# Nanobody mutations against a UPF0033 domain-containing protein

The target is a UPF0033 domain-containing protein from Rhodobacterales.

Target sequence: MKADDEIDASGLLCPLPVLRLRKKMKCLEKGLVIKIFSDDPAAEIDIPHFCMEGNHKILRKNISENGPGITFYIKKC

Starting nanobody, numbered sequentially along the chain: EVQLQASGGGLVQAGGSLRLSCAASRSISGLYWFGWYRQAPGKQRELVASIFDDGFTIYPDSVKGRFAISRDNAENTVYLQMNSLKPEDTAVYYCNTVTLDEEAFWGQGTQVTVSS

A model of the two together, with the target as the first chain:
């Protein structure tokens, strides 16, 4: 899946991955896709919560096979 | 700038309860996020509760169902209710807030000791 922008939130703890996503979303054109990776255990919960509140669509969620972490592909709506 | 003051720690027997308080130097109604962390000797600091400005909360499995975070905007205070305490909950507990500008402000720690 292609993304129009991406965030590497490795090493960032809650709520920093969400705050970085929030900032990128403000500048992203509606309809474009952003990829975010986070190794914070809370990201599995706080990133979906942010998307629900902002009415953004999670297109894909990938759990890392070789360590902690999760990747989201999110469409700005 | 936000100054945080944590209190309410102490010695409690296993199965007991404690309520921690984190008083802020300014109104918290405009602050995005609050968290409680704990750190036991020789261990890394770990998040045990967080609450967002819309009231959404997050807990790790180790404390889920036993700990509850809340915020009282009228009193400018965030609370951590800790129930069914276990010896492994023994740690120094810290509250912190992170603003929308990614600025973090930490309170002084309060010691919680749970005896068996």
């Amino acid at each position: 899946m292609k993304a129009d922008d991406e965030i590497d939130a490795s090493g960032l703890l809650c709520p920093l991955p969400v705050l970085r996503l929030r900032k990128k979303m403000k500048c992203l054109e509606k309809g474009l896709v952003i990829k975010i990776f986070s190794d914070d255990p809370a990201a599995e919960i706080d990133i979906p919560h942010f998307c629900m509140e902002g009415n953004h669509k999670i297109l894909r969620k990938n759990i890392s096979e070789n360590g902690p972490g999760i990747t989201f592909y999110i469409k700005k709506c | 700038e936000v100054q945080l003051q944590a209190s309410g720690g102490g010695l409690v027997q296993a199965g007991g309860s404690l309520r921690l308080s984190c008083a802020a130097s300014r109104s918290i109604s405009g602050l995005y996020w609050f968290g409680w962390y704990r750190q036991a000797p020789g261990k890394q600091r770990e998040l045990v509760a967080s609450i967002f400005d819309d009231g959404f909360t997050i807990y790790p499995d180790s404390v889920k169902g036993r700990f509850a975070i809340s915020r009282d905007n009228a009193e400018n205070t965030v609370y951590l209710q800790m129930n069914s305490l276990k010896p492994e909950d023994t740690a120094v507990y810290y509250c912190n807030t992170v603003t929308l500008d990614e600025e973090a402000f930490w309170g002084q720690g309060t010691q919680v000791t749970v005896s068996s």

All structures and outcomes here are computed predictions, and none rests on a binding measurement.

## CDR3 and CDR2 along the target's helices

Problem: In the starting nanobody, the first parent, CDR3 residue Val98 rests against the target's Pro15. Would Val98Leu be expected to disrupt binding?

Solution: Yes, predicted binding suffers, so the parent stays. Leucine reaches the target's Leu19 as well as Pro15, but the pose shifts. Despite new contacts with target Leu19 and Arg22, the binder loses its hold on Cys14, Phe52's packing against Asp46 and a hydrogen bond to His49. The longer side chain probably pushes the binder out of place.

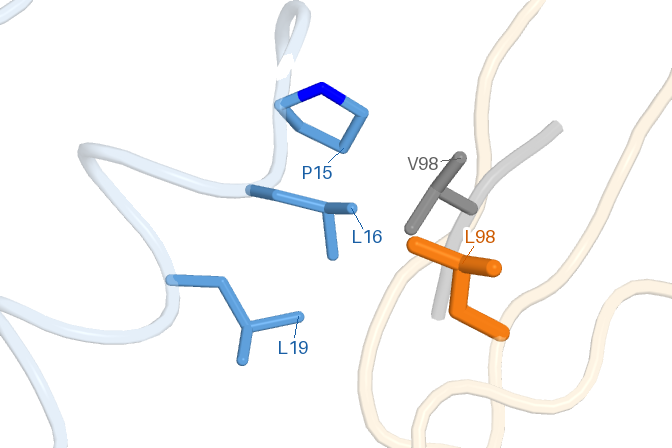
Val98Leu near target Pro15, Leu16 and Leu19, with the old side chain gray, the new one orange and target residues blue. Here and below, any dashes link polar atoms that lie close in one sampled model; the text follows the consensus of the predictions, so the two can differ.

Problem: Leu100, also in CDR3, only grazes the target's Leu19, Arg22 and Lys23. Is the Leu100Arg variant a better predicted binder than the parent?

Solution: No, they are on par, and leucine stays. Arg100 makes a backbone hydrogen bond with target Lys23, but in a different pose, so the tie says little about how arginine suits the original site.

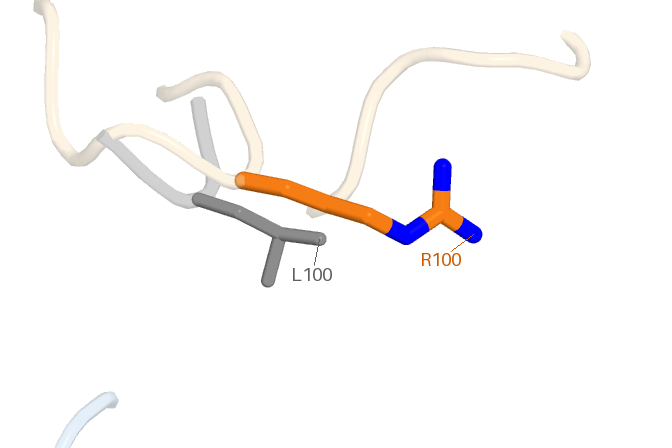
Leu100Arg, with the parent laid onto the variant's pose and no target residue close enough to draw.

Problem: CDR2 residue Asp54 hydrogen-bonds to the target's His49 while lying near its negatively charged Glu53. Is predicted binding impaired by Asp54Leu?

Solution: No, it is preserved, though the mutation is not adopted. Leucine merely brushes target Glu53, and binder Phe52 and Phe56 lose their packing on target Asp46 and Ile45, respectively. Relief from charge repulsion may offset these losses and the missing hydrogen bond.

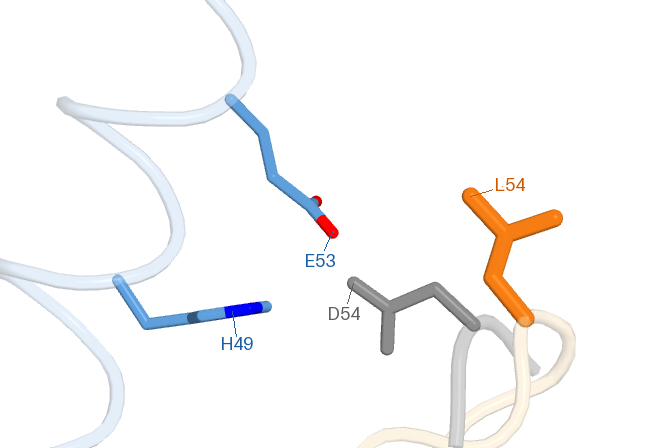
Asp54Leu beside target His49 and Glu53.

Problem: Ile58 in CDR2 lies against the target's Ala42, Ile45 and Asp46. Would Ile58Leu disrupt binding in the model?

Solution: No, predicted binding looks undisturbed, and the parent stays. Leucine touches the same residues, suggesting that this patch accepts either branching pattern in a hydrophobic side chain of this size.

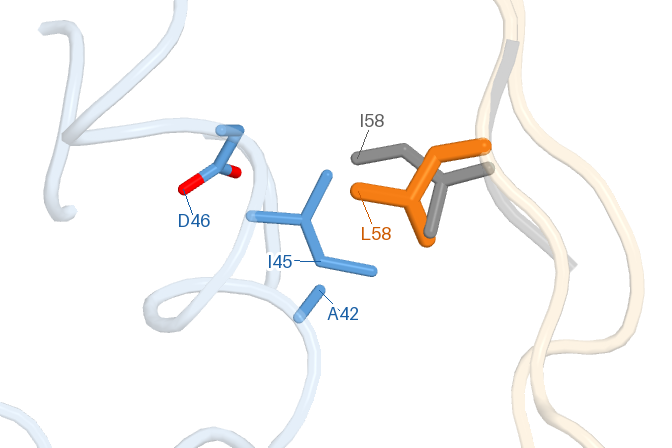
Ile58Leu with target Ala42, Ile45 and Asp46.

Problem: Binder Leu100 still sits loosely by the target's Leu19, Arg22 and Lys23. Does Leu100Val make a better predicted binder?

Solution: No, a poorer one, and it is dropped. Valine only grazes target Lys23, and the pose shifts, costing the contacts of binder Trp33 with Cys14, Phe52 with Asp46 and Asp54 with His49. A short side chain branched near the backbone may support this loop less well.

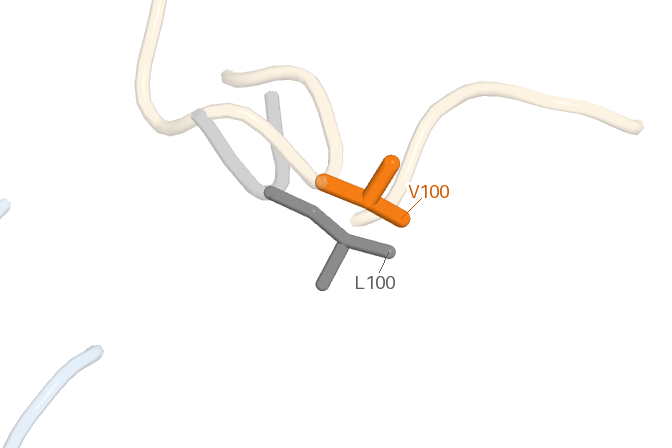
Leu100Val, with the parent laid onto the variant's pose and no target residue within drawing range.

Problem: Glu102 in CDR3 lies along the target's Leu16, Leu19 and Arg20 and forms salt bridges with Arg20 and Lys23. Is modelled binding impaired by Glu102Tyr?

Solution: Yes, severely, so glutamate stays. The variant cannot be placed reliably on the target, leaving no new contacts to interpret. Neutral tyrosine cannot form salt bridges, and their loss is the likely cause.

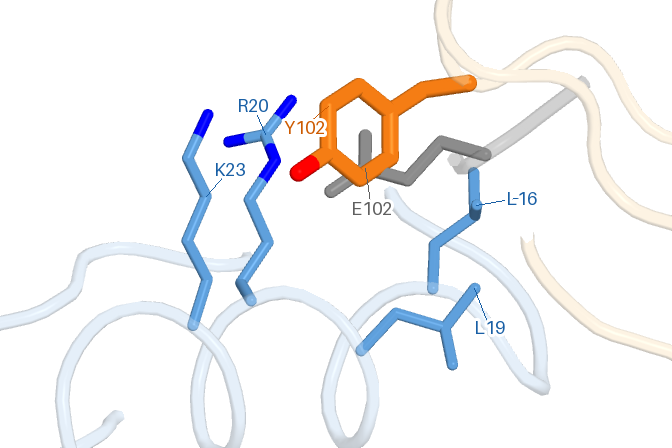
Glu102Tyr with target Leu16, Leu19, Arg20 and Lys23.

## Around the target's Asp46 and Arg20

Problem: Phe52 in CDR2 sets its ring against the target's Pro15 and Asp46. Would Phe52Tyr be expected to disrupt binding?

Solution: No, it enhances predicted binding, and this variant becomes the parent. Tyr52 keeps both packing contacts and adds a hydrogen bond to target Asp46. The hydroxyl apparently gives that carboxylate a polar partner while the ring continues to cover the proline.

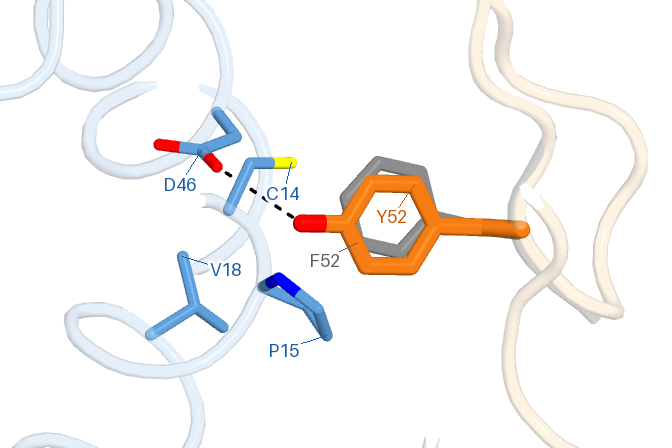
Phe52Tyr among target Cys14, Pro15, Val18 and Asp46.

Problem: With Tyr52 in place, binder Ile58 still contacts the target's Ala42, Ile45 and Asp46. Is the Ile58Leu variant now a better predicted binder than its parent?

Solution: No, the two are level, and isoleucine stays. Leucine again reproduces the contacts, so the tolerance holds in both backgrounds.

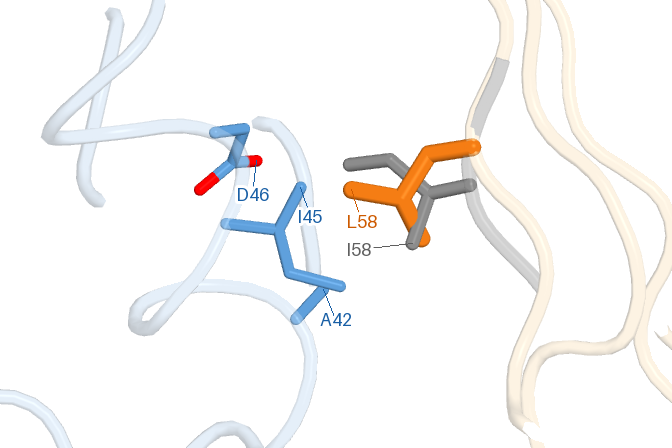
Ile58Leu in the Tyr52 background, beside target Ala42, Ile45 and Asp46.

Problem: In this parent, Glu102 packs against the target's Leu16, Leu19, Arg20 and Lys23, with salt bridges to the last two. Is predicted binding impaired by Glu102Tyr here?

Solution: Yes, it is impaired, and the mutation is rejected. Tyrosine lies against target Leu19 and Lys23, but both salt bridges vanish, and binder Ile58 leaves target Ala42. Ring packing seems a poor substitute for a negative charge beside these basic residues.

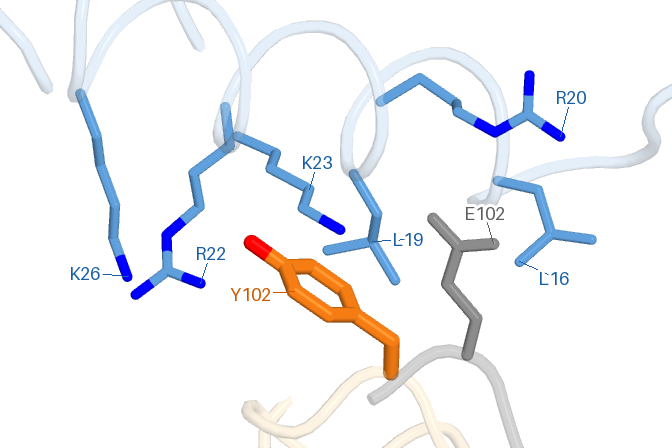
Glu102Tyr in the Tyr52 background, with target Leu16, Leu19, Arg20, Arg22, Lys23 and Lys26.

## CDR1 and its surroundings

Problem: The parent's Tyr32, in CDR1, leans on the target's Leu19. Would Tyr32Ile disrupt binding in the model?

Solution: Yes, predicted binding weakens, so tyrosine stays. Isoleucine scarcely reaches target Leu19 and Arg22, while binder Asp54 loses its hydrogen bond to His49 and Ile58 its contact with Ala42. Hydrophobicity alone seems insufficient without the ring's reach and breadth.

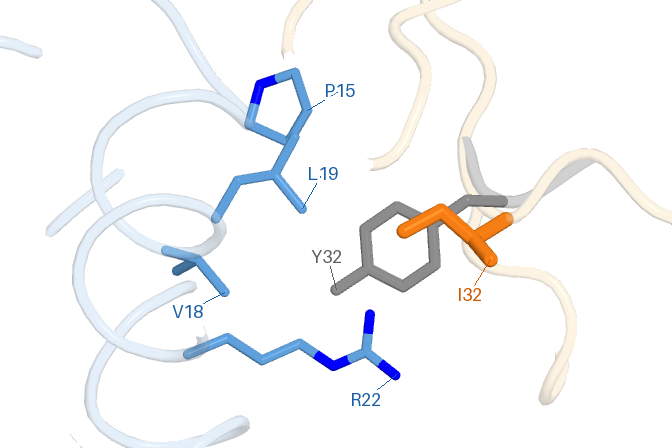
Tyr32Ile near target Pro15, Val18, Leu19 and Arg22.

Problem: Ile28, also in CDR1, has no persistent contact with the target. Is the Ile28Asp variant a better predicted binder than the parent?

Solution: Yes, it is better and becomes the parent. Asp28 makes no lasting contact either. Elsewhere, binder Tyr32 gains packing on target Pro15, and Tyr52 on Cys14. Binder Tyr37 loses a hydrogen bond to the Cys14 backbone, Ile58 leaves Ala42, and Leu100 leaves Arg22. These mixed changes do not explain the gain, which may come indirectly from loop shape or overall charge.

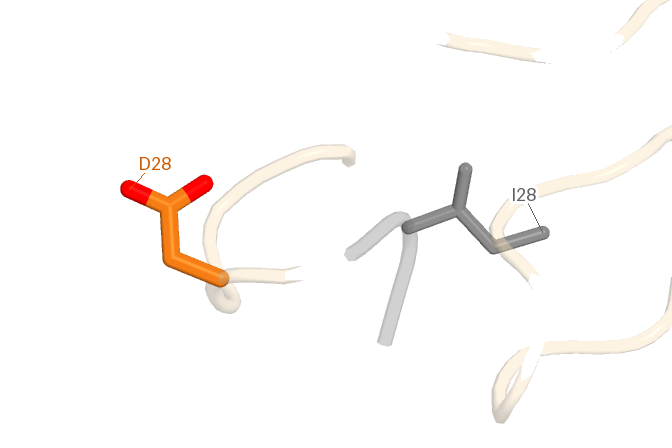
Ile28Asp, with the parent laid onto the variant's pose and no target residue near enough to show.

## The loops facing Arg22, Pro15 and Asp46

Problem: Binder Leu100 now makes a backbone hydrogen bond with the target's Lys23. Is predicted binding impaired by Leu100Tyr?

Solution: Not at all; it is enhanced, and Tyr100 is carried forward. Tyrosine keeps that bond and packs against target Arg22, which also gains a salt bridge from binder Asp53. Binder Tyr52 loses its contact with Cys14. A flat aromatic ring is a good partner for arginine, which plausibly accounts for the gain.

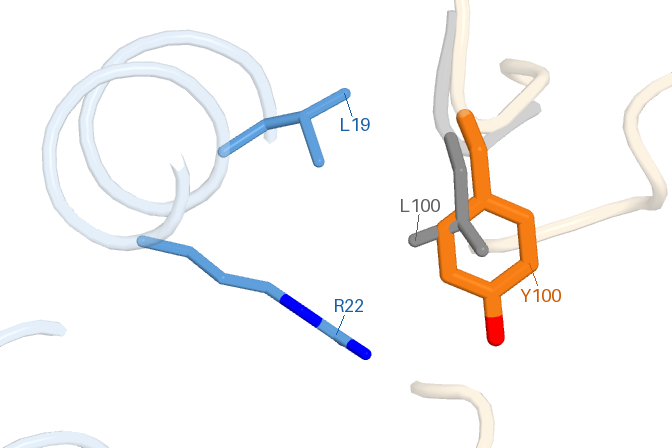
Leu100Tyr beside target Leu19 and Arg22.

Problem: Phe56 in CDR2 rests on the target's Ile45 and His49. Would Phe56Tyr be expected to disrupt binding?

Solution: Yes, predicted binding declines, and phenylalanine stays. Tyr56 keeps target His49 but trades Ile45 for Asp46, while binder Tyr52 picks up Val18. Unlike at position 52, the hydroxyl gains no hydrogen bond to the target, and it may draw the ring away from a useful hydrophobic contact.

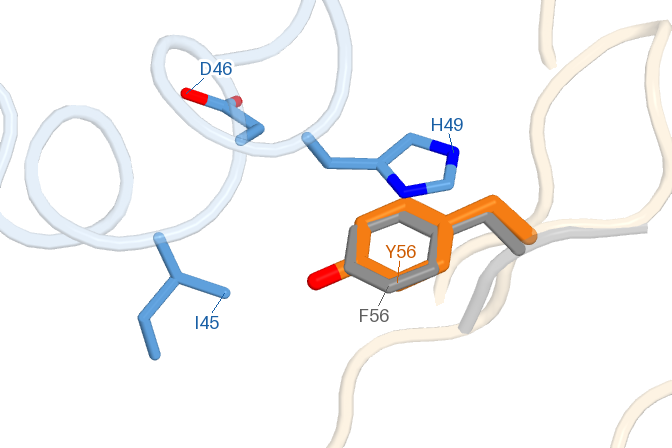
Phe56Tyr with target Ile45, Asp46 and His49.

Problem: Ser29 in CDR1 makes no consistent contact with the target. Does Ser29Asp give a better predicted binder?

Solution: No, the two are on par, and serine stays. Asp29 also remains out of steady contact, so extra negative charge on this loop is not automatically helpful. The salt bridge from binder Asp53 to target Arg22 disappears without evident cost, suggesting that it is dispensable.

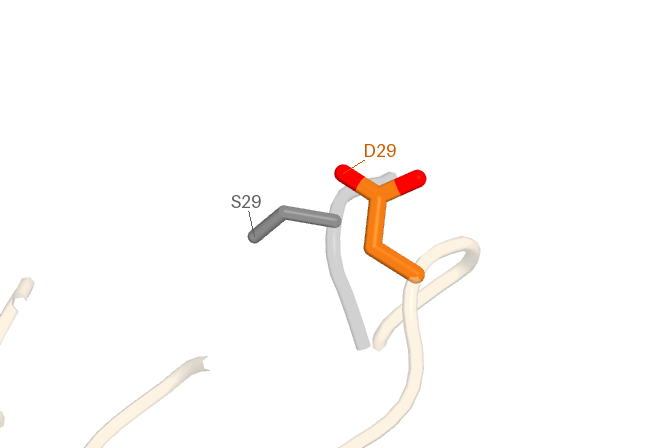
Ser29Asp, with no target residue close enough to draw.

Problem: The parent's Tyr100 packs against the target's Arg22 and makes a backbone hydrogen bond with Lys23. Is modelled binding impaired by Tyr100Val?

Solution: Yes, it is impaired, so tyrosine stays. Valine only skims target Leu19, Arg22 and Lys23, and both the backbone bond and binder Asp53's salt bridge are lost. New CDR2 packing on target Cys14, Asp46 and Ala42 does not compensate. Valine again seems too short for this site.

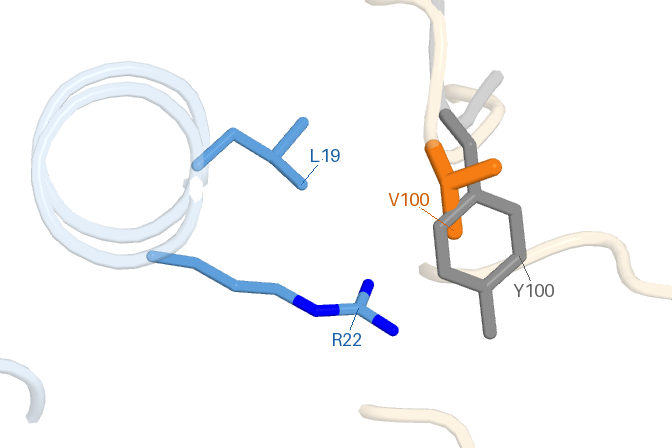
Tyr100Val near target Leu19 and Arg22.

Problem: Binder Tyr52 packs on the target's Pro15 and Asp46 and hydrogen-bonds to the latter. Would the reversion Tyr52Phe disrupt binding in the model?

Solution: Yes, predicted binding falls sharply, and the reversion is rejected. The binder adopts a different pose, with Phe52 against target Leu19 and Arg22. Since only a hydroxyl is removed, its bond to Asp46 probably helps fix this parent's orientation.

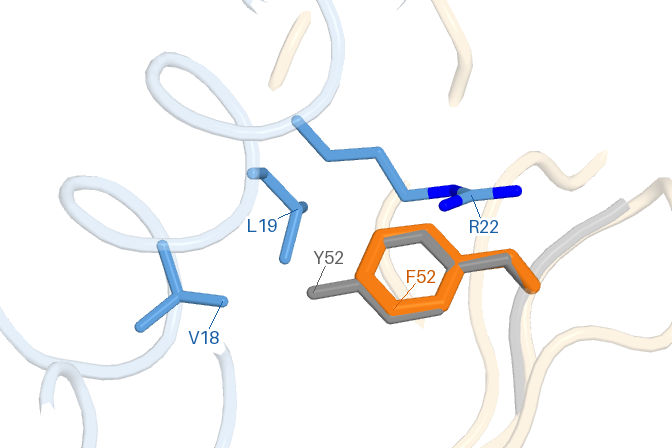
Tyr52Phe with target Val18, Leu19 and Arg22, the parent laid onto the variant's pose.

Problem: Binder Tyr100 lies against the target's Arg22, with a backbone hydrogen bond to Lys23. Is the Tyr100Glu variant a better predicted binder than the parent?

Solution: No, it is far poorer, and the parent stays. Glutamate keeps the backbone bond and forms a salt bridge with target Arg22, while binder Asp53 loses its own. Binder Tyr52 gains packing on Cys14, and Phe56 on Asp46. The contacts do not fully explain so large a drop, but an exposed charge pair may be worth much less here than the ring's packing.

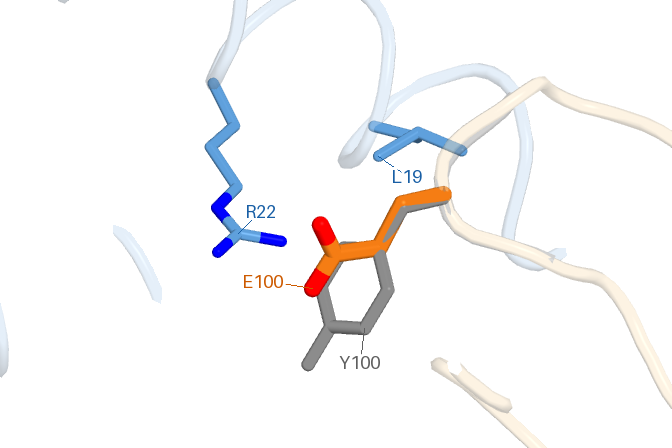
Tyr100Glu beside target Leu19 and Arg22.

Problem: The parent's Tyr52 spans the target's Pro15 and Asp46, hydrogen-bonding to the aspartate. Is predicted binding impaired by Tyr52Leu?

Solution: Yes, greatly, and tyrosine stays. No reliable pose emerges for the variant. Leucine lacks both the ring and the hydroxyl, so it probably can neither cover the proline as well nor anchor the aspartate.

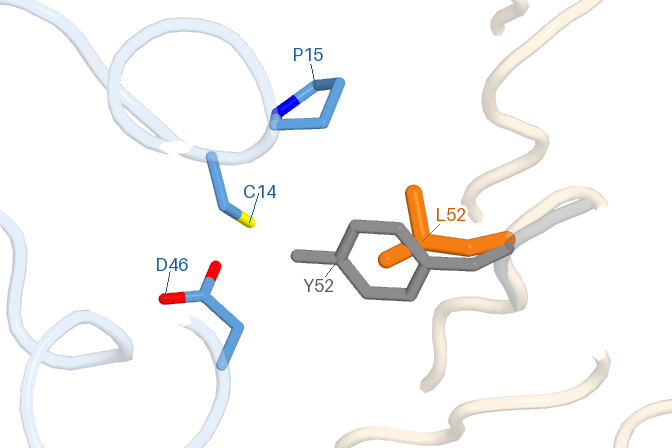
Tyr52Leu with target Cys14, Pro15 and Asp46, the variant laid onto the parent's pose.

## The whole interface

The best design carries Ile28Asp, Phe52Tyr and Leu100Tyr. It is predicted to bind far better than the starting nanobody, and its interface is modelled with confidence.

Final sequence: EVQLQASGGGLVQAGGSLRLSCAASRSDSGLYWFGWYRQAPGKQRELVASIYDDGFTIYPDSVKGRFAISRDNAENTVYLQMNSLKPEDTAVYYCNTVTYDEEAFWGQGTQVTVSS

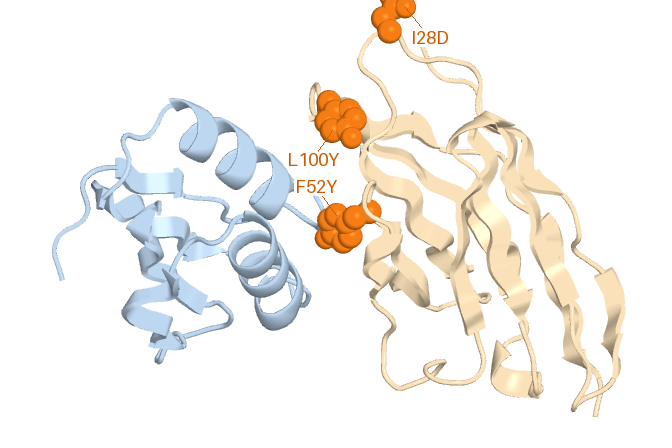
The final complex, with the target pale blue, the binder pale orange and the side chains that differ from the start as orange spheres.

The predictions favor a binder that surrounds the target's Pro15 with Tyr32, Trp33, Tyr52 and a compact Val98. Position 52 does best with a ring that can also hydrogen-bond to target Asp46. Beside it, target Ile45 and His49 suit a plain phenylalanine at binder position 56, while position 58 accepts isoleucine or leucine and position 54 aspartate or leucine.

Along the target's basic helix, the predictions favor Glu102 paired with Arg20 and Lys23, and Tyr100 packed against Arg22. Away from direct contact, binder Asp28 helps for reasons that remain unclear.

The mutations to avoid, by these predictions, are removing the hydroxyl at binder position 52 or adding one at 56, replacing the charge at 102 with tyrosine, enlarging Val98 to leucine, swapping Tyr32 for isoleucine, and placing valine or glutamate at 100.